Student: What is the target, and where does the binder sit?

Tutor: It is a putative bacterial acetyltransferase. The site is mainly one helix, along with a nearby strand and loop.

Student: The binder is a nanobody, and both chains are numbered sequentially.

Target: MDIRDATAADIDGILAIYNDAVAHTTAIWNETLVDRDNRLAWLTARTEAGYPVLVAVDSAGAVLGYASFGDWRAFDGYRHTVEHSVYVRADARGGGIGRALMEALIARARALGKHVMVAGIDAENAASLKLHAALGFKAVGHLPEVGVKFGRWLDLAFLQLILDPPGTPAR

Starting nanobody: QVQLVESGGGLVQPGGSLRLSCAASRSISDFYRMGWYRQAPGKERESVASHLANGRTYYADSVKGRFTISRDNAKNTVYLQMNSLKPEDTAVYYCTTFDIGHEPISWGQGTQVTVSS

Predicted complex (target, then binder):
């Protein structure tokens, strides 16, 4: 298993993982499947903004998972904070791929000089909450019933990792 | 769903100029990012230019210095000024909008640009 930056060649694998998450999980709070052009545009926009899209690939080059971060919010005061997501192919879960992707992603956030990483996670997603806690994220908020999927209300948990030692913000 | 309508395409000689417009059905000041993509016959769709709400812009290497993206929030319109056009710029040009996660919200139907002598 190798972790690297995604290219356009990885898009079909990313698309399959994304659409499976849309169809079968609460990792994505949207029920509409997307096409290849959608994921290619997403990949291009992320990389143009200078943000990584990382893939975990097997020896045959098949995409087992991916992770990325982007801006937390639009106002310039948020420029040191990113929000991330991580996805692992359903048949590849439980083998440490999510942790490996997140460790690499955290390293990239540090290399870009980011101060904070935030994740919004379904409060009932015990596996993801445990993974983030093991990586040093702290639960910092709980928003009951702010989402809906599969005909039921979803609670949002916010988890936060402060990347740098305490200090004055960079400009 | 946001509706996007592209216009301004056409036939132009090499070295000529065109200005594409993308009119949105709602305020573009609410969109994190708007962009232009193009697809030439037999090729994959590619990013051409993007404009973020904070004024930052991005360009494909193949168009830098020749193309300029701009916004007019009062008109809910994004423009692509295309100068020094080359035959390889021949493509259908699509407009799209993105949320803060760089998720595409909507695509336009496209406008044809043909650069031919």
């Amino acid at each position: 298993m190798d972790i690297r930056d995604a290219t356009a060649a990885d898009i079909d694998g990313i698309l399959a993982i994304y659409n499976d998450a849309v169809a079968h999980t609460t990792a994505i709070w949207n029920e509409t499947l997307v096409d290849r052009d959608n994921r290619l545009a997403w990949l291009t926009a992320r990389t143009e903004a200078g943000y990584p899209v990382l893939v975990a690939v097997d020896s045959a080059g098949a995409v087992l998972g991916y992770a990325s971060f982007g801006d937390w919010r639009a106002f310039d005061g948020y420029r040191h904070t990113v929000e991330h997501s991580v996805y692992v192919r359903a048949d590849a879960r439980g083998g440490g791929i999510g942790r490996a992707l997140m460790e690499a992603l955290i390293a990239r956030a540090r290399a870009l000089g980011k101060h904070v990483m935030v994740a919004g996670i379904d409060a009932e997603n015990a596996a993801s909450l445990k993974l983030h806690a093991a990586l040093g994220f702290k639960a910092v908020g709980h928003l009951p019933e702010v989402g809906v999927k599969f005909g039921r209300w979803l609670d949002l948990a916010f988890l936060q990792l402060i990347l740098d030692p305490p200090g004055t913000p960079a400009r | 769903q946001v509706q996007l309508v592209e216009s301004g395409g056409g036939l132009v000689q090499p070295g000529g100029s065109l200005r594409l417009s993308c009119a949105a059905s709602r305020s573009i000041s609410d969109f994190y990012r708007m962009g232009w993509y193009r697809q030439a016959p037999g090729k994959e769709r590619e990013s051409v230019a993007s404009h973020l709400a904070n004024g930052r812009t991005y360009y494909a290497d193949s168009v830098k210095g020749r193309f300029t993206i701009s916004r007019d929030n009062a008109k809910n319109t994004v423009y692509l000024q295309m100068n020094s056009l080359k035959p390889e710029d021949t493509a259908v040009y699509y407009c799209t909008t993105f949320d803060i996660g760089h998720e595409p919200i909507s695509w336009g139907q496209g406008t044809q640009v043909t650069v031919s002598s």

How do they meet?

Tutor: The binder's framework and CDR3 lie along the target helix from Arg36 to Ala49. CDR1 and CDR2 approach target Glu48, while CDR1 and CDR3 reach Asp71. All structures and effects here are computed predictions, judged at the interface, rather than measurements.

Student: What does G101H do in CDR3?

Tutor: It is predicted to strengthen binding and becomes the baseline. Position 101 keeps its backbone hydrogen bonds to target Trp42 and Arg46, and binder His102 gains one to Arg46. The benefit may be indirect, with histidine steadying the loop better than flexible glycine.

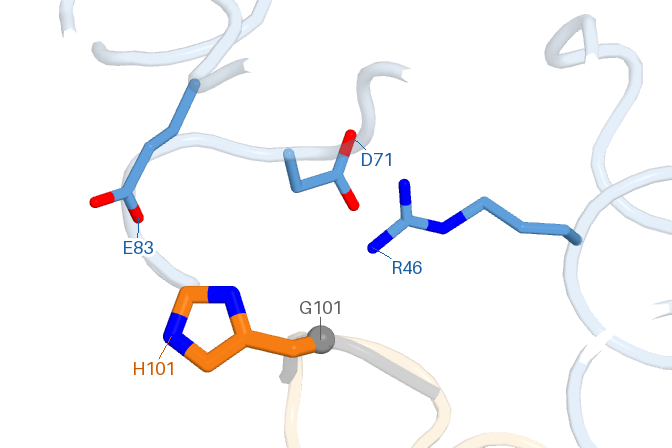
G101H near target Arg46, Asp71 and Glu83, with the old side chain gray, the new one orange and target residues blue. Here and below, any dashes link polar atoms that lie close in one sampled model; the discussion ignores those that don't recur across predictions.

Student: And Y58R in CDR2?

Tutor: The calculation disfavors it. Arginine rests against target Glu48 as tyrosine does and adds a hydrogen bond to its backbone, but forms no salt bridge. Binder Ser47 also loses contact with target Thr44. A flat ring seems to suit this spot better.

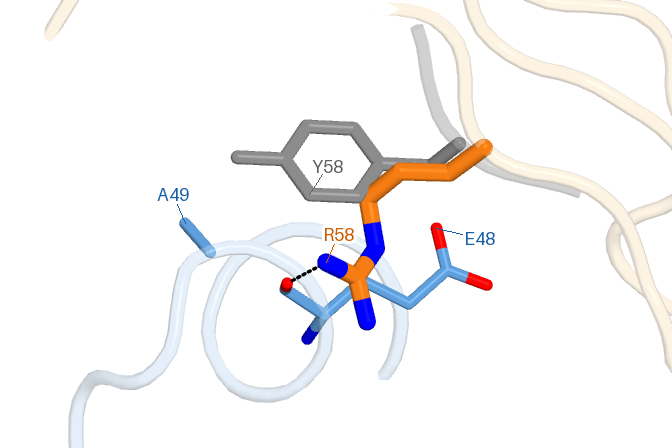
Y58R beside target Glu48 and Ala49.

Student: What about P104F in CDR3?

Tutor: Predicted affinity decreases. Proline lies against target Asn38, whereas phenylalanine reaches to Asn30. Despite new contacts elsewhere, binder His101 loses its hydrogen bond to Trp42, and Ser47 its contact with Thr44. The bulky ring probably rearranges the loop.

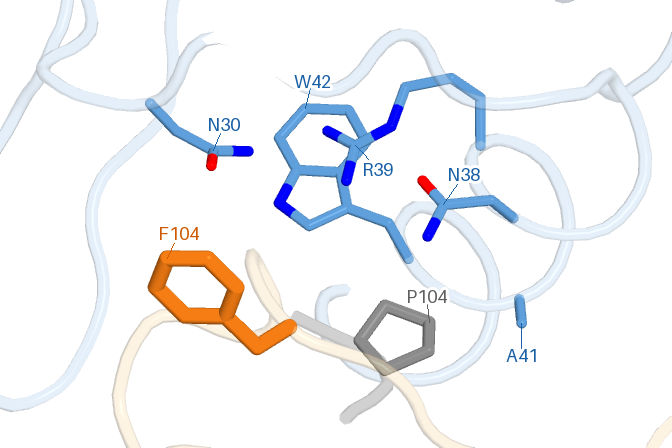
P104F with target Asn30, Asn38, Arg39, Ala41 and Trp42.

Student: How does Y58F fare?

Tutor: It is predicted to be neutral, so the baseline keeps tyrosine. Both rings sit against target Glu48, suggesting that the hydroxyl contributes little.

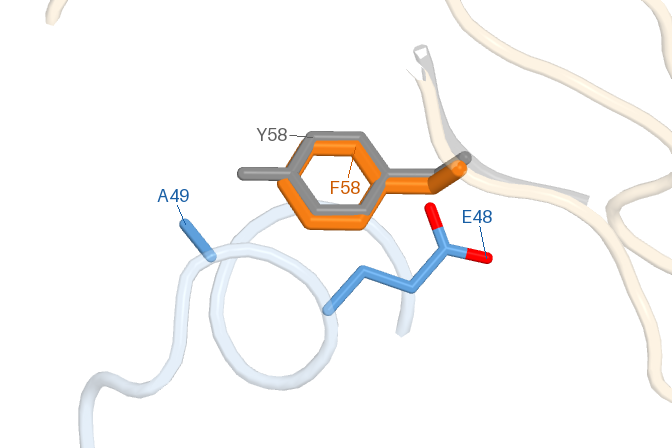
Y58F beside target Glu48 and Ala49.

Student: Suppose a variant combines L52R/F98L/I100T/H101G, across CDR2 and CDR3?

Tutor: That is predicted to weaken binding greatly, and the binder shifts position. Arg52, replacing a leucine with no stable contact, meets target Ala49 and forms a salt bridge with Asp71. But Leu98 keeps only Ala45 of phenylalanine's partners, losing Ala41. Thr100 gives up isoleucine's packing on Asp71, Arg73 and Ala74, and Gly101 only grazes Trp42 and Arg46. Binder Tyr32 and Arg45 also lose their bonds to target Asp71 and Asp37. Thinner CDR3 packing may be responsible, though no single mutation can be blamed.

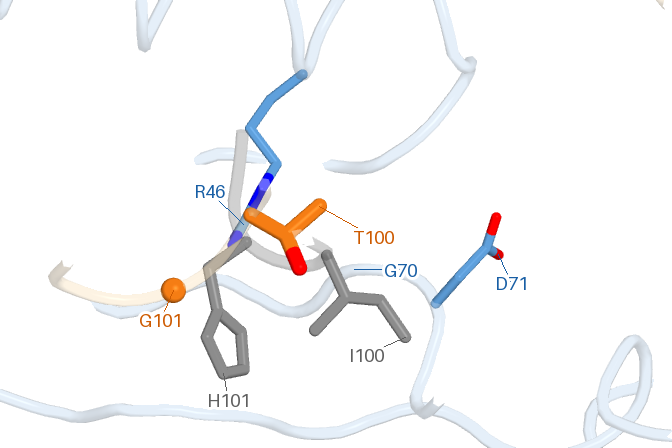
I100T/H101G near target Arg46, Gly70 and Asp71, with the old binder laid onto the new pose.

Student: And Y32R/L52Y/R56Y/H102L, spanning all three CDRs?

Tutor: The calculation favors it, and all four mutations enter the baseline. Arg32 replaces a hydrogen bond to target Asp71 with a salt bridge. Tyr52 makes contacts that leucine lacks, hydrogen bonding to Glu48 and packing against Ala49. Tyr56 only brushes Glu48, where arginine has no lasting contact. Leu102 keeps histidine's contact with Ala45 but loses the hydrogen bond to Arg46. Among other changes, binder Ser50 gains a hydrogen bond to Glu48. Better pairing with the two acidic residues plausibly helps, but the credit belongs to the set.

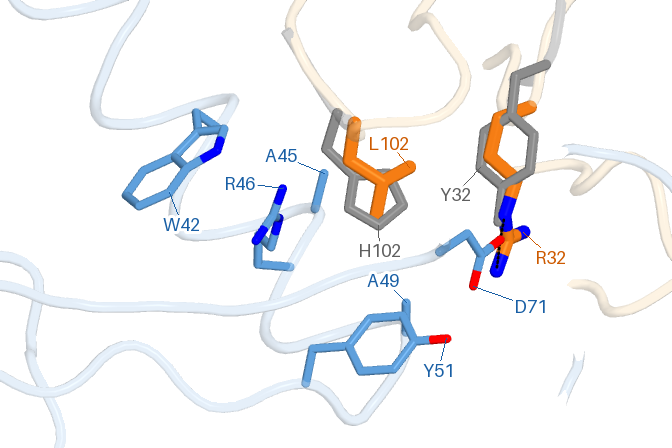
H102L/Y32R with target Trp42, Ala45, Arg46, Ala49, Tyr51 and Asp71.

Student: What happens with S50L in CDR2?

Tutor: Predicted affinity decreases sharply, and the binder can no longer be placed reliably. Serine hydrogen bonds to target Glu48. Leucine's side chain cannot, and its greasy bulk probably crowds the carboxylate.

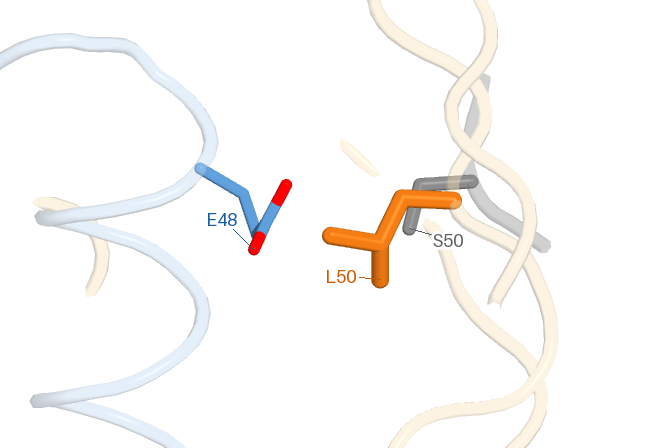
S50L beside target Glu48.

Student: And I100G in CDR3?

Tutor: It is predicted to be deleterious. Isoleucine packs against target Asp71, Arg73 and Ala74, while glycine holds on to none of them. Binder Glu103 also loses its packing on Trp42. This patch appears to need a substantial side chain, and even its charged residues offer carbon surfaces to lean on.

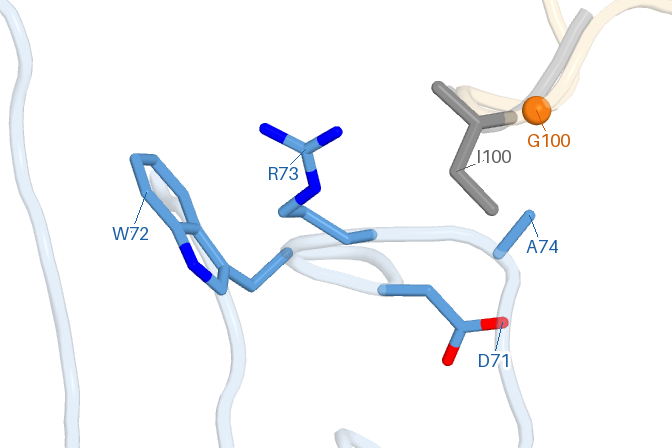
I100G with target Asp71, Trp72, Arg73 and Ala74.

Student: What does Y58F do on the current baseline?

Tutor: Again, predicted affinity is essentially unchanged, and tyrosine stays. The ring still meets target Glu48. Binder Arg45 loses its packing against target Asp37, with little apparent cost.

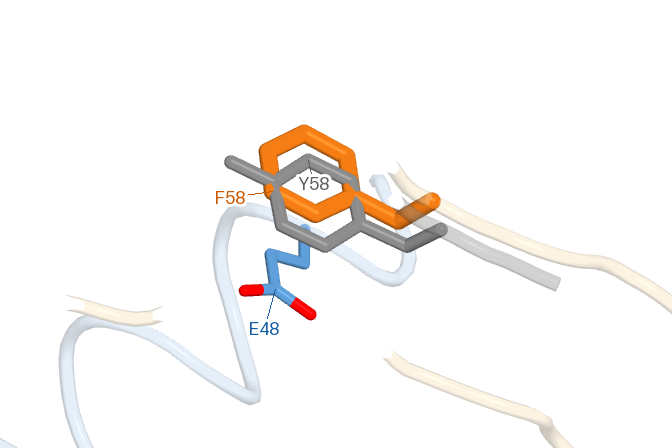
Y58F beside target Glu48.

Student: How about R32H/Y52F/L102W/P104M, across the three CDRs?

Tutor: It is strongly disfavored by the calculation, which finds no dependable binding arrangement. Mostly neutral histidine is a poor substitute in the salt bridge to target Asp71, and phenylalanine lacks the hydroxyl for bonding to Glu48. Tryptophan adds bulk by Ala45, and methionine replaces the rigid proline at Asn38 and Trp42. Any of these could contribute.

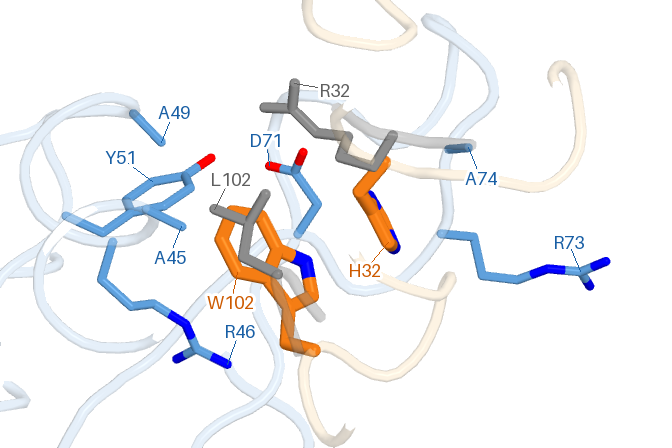
L102W/R32H with target Ala45, Arg46, Ala49, Tyr51, Asp71, Arg73 and Ala74.

Student: And P104K by itself?

Tutor: It is predicted to weaken binding severely, leaving the binder's position uncertain. Proline fits against target Asn38 and Trp42 while restricting the backbone. A long, charged lysine likely sacrifices both that fit and the loop's shape.

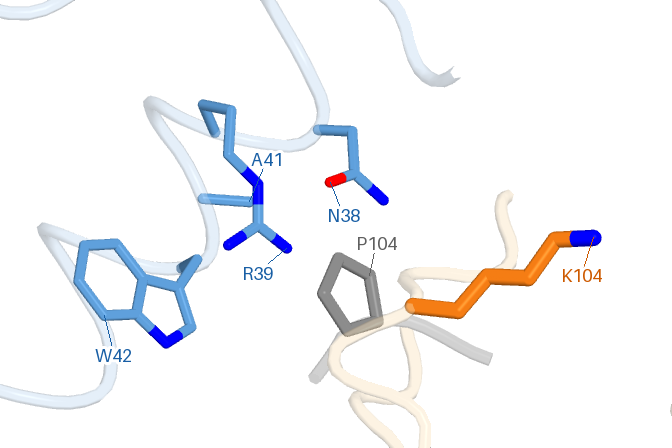
P104K with target Asn38, Arg39, Ala41 and Trp42.

Student: What does R33A do in CDR1?

Tutor: It is predicted to be beneficial and joins the baseline. Arginine packs on target Ala45 and forms a salt bridge with Glu48, while alanine makes no persistent contact. Binder Tyr37 also loses a hydrogen bond to the backbone of Ala41. However, binder Tyr52 now packs against Glu48, and Pro104 against Ala41. Removing the long side chain may let the surfaces settle together, so a salt bridge is not always worth its space.

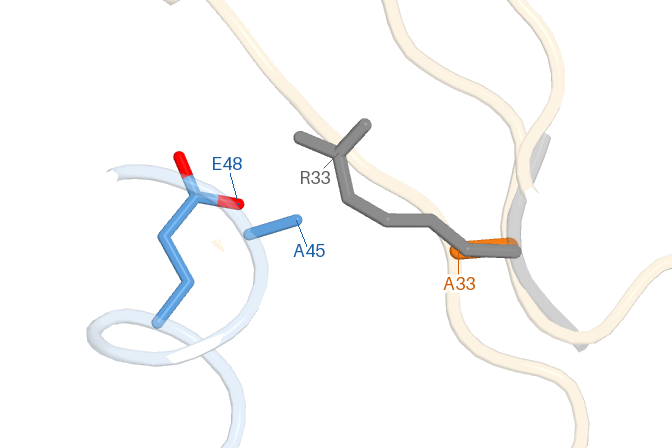
R33A near target Ala45 and Glu48.

Student: What about Y58E?

Tutor: Predicted affinity decreases steeply, with no trustworthy model of the complex. The mutation swaps the ring lying on target Glu48 for another negative charge, so repulsion probably compounds the lost packing.

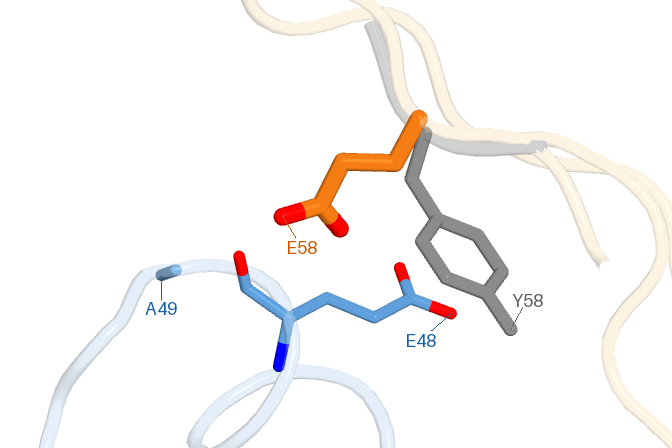
Y58E near target Glu48 and Ala49, with the variant laid onto the earlier design's pose.

Student: And P104N?

Tutor: It is predicted to be highly deleterious. Proline touches target Asn38, Ala41 and Trp42, but asparagine maintains none of these contacts. Binder His101 and Glu103 gain hydrogen bonds, yet Tyr52 loses contacts with Ala45 and Glu48, and Ile100 with Asp71. With aromatic, charged and small polar replacements all disfavored, proline's compact, rigid ring seems to be what matters.

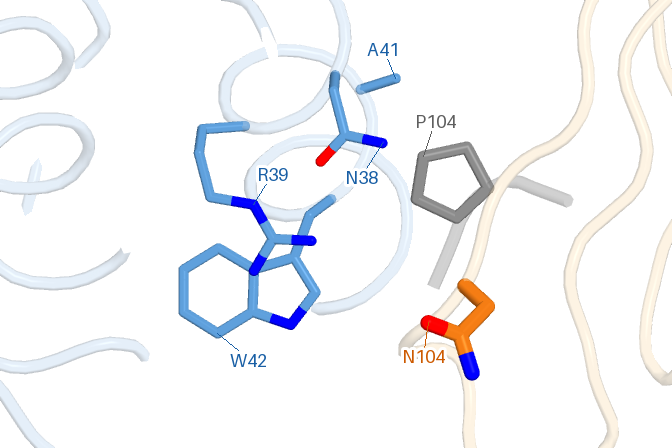
P104N with target Asn38, Arg39, Ala41 and Trp42.

Student: How does L102G fare in CDR3?

Tutor: The calculation heavily disfavors it and cannot place the binder with confidence. In this baseline, leucine covers target Ala45 and Arg46. Glycine presumably leaves that surface bare and loosens the loop.

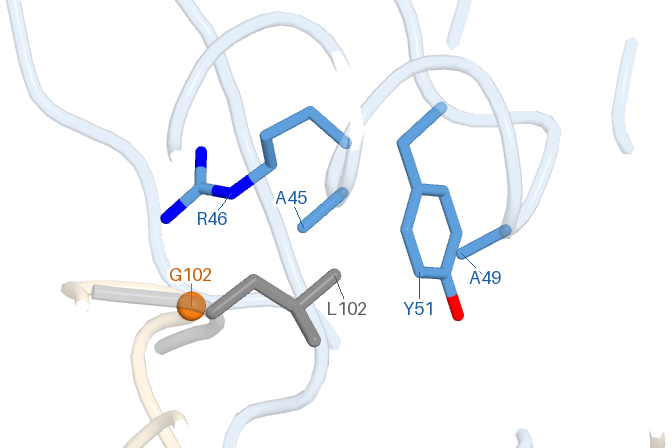
L102G with target Ala45, Arg46, Ala49 and Tyr51.

Student: Which design is best overall?

Tutor: The one carrying Y32R/R33A/L52Y/R56Y/G101H/H102L. Its predicted binding is far stronger than the starting nanobody's, and its interface is modelled with confidence.

Final nanobody: QVQLVESGGGLVQPGGSLRLSCAASRSISDFRAMGWYRQAPGKERESVASHYANGYTYYADSVKGRFTISRDNAKNTVYLQMNSLKPEDTAVYYCTTFDIHLEPISWGQGTQVTVSS

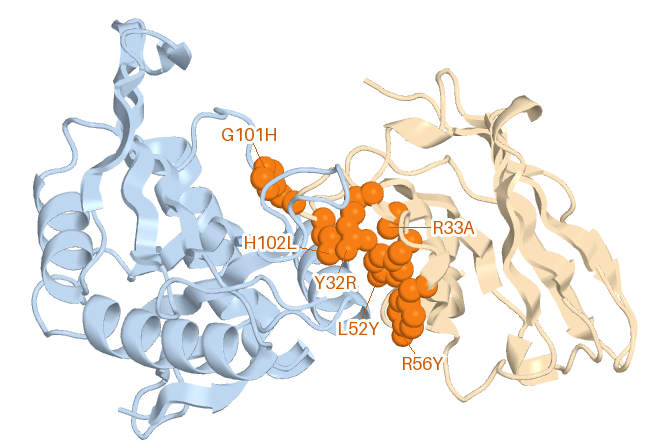
The whole final complex, with the target pale blue, the binder pale orange and side chains that differ from the start as orange spheres.

Student: So what does this target want from a binder?

Tutor: The predictions favor close CDR3 packing, with hydrophobic Ile100 on the target's Asp71 patch, Leu102 over Ala45 and Arg46, and rigid Pro104 against Asn38, Ala41 and Trp42. Histidine is preferred to glycine at 101. Binder Phe98 also covers the helix alanines, though it is never varied alone.

Around target Glu48, they favor a small hydrogen-bonding serine at binder position 50, an aromatic ring at 58 and, once Tyr52 is present, alanine over arginine at 33. Tyr52 and Arg32, which pairs with target Asp71, are supported only as part of a group. Binder Glu44, Arg45 and Glu103 form salt bridges with target Arg36, Asp37 and Arg39, respectively, but their importance is untested.

The predictions argue against glycine at binder positions 100 or 102, replacing Pro104, greasy bulk at 50, and a charge at 58, especially a negative one.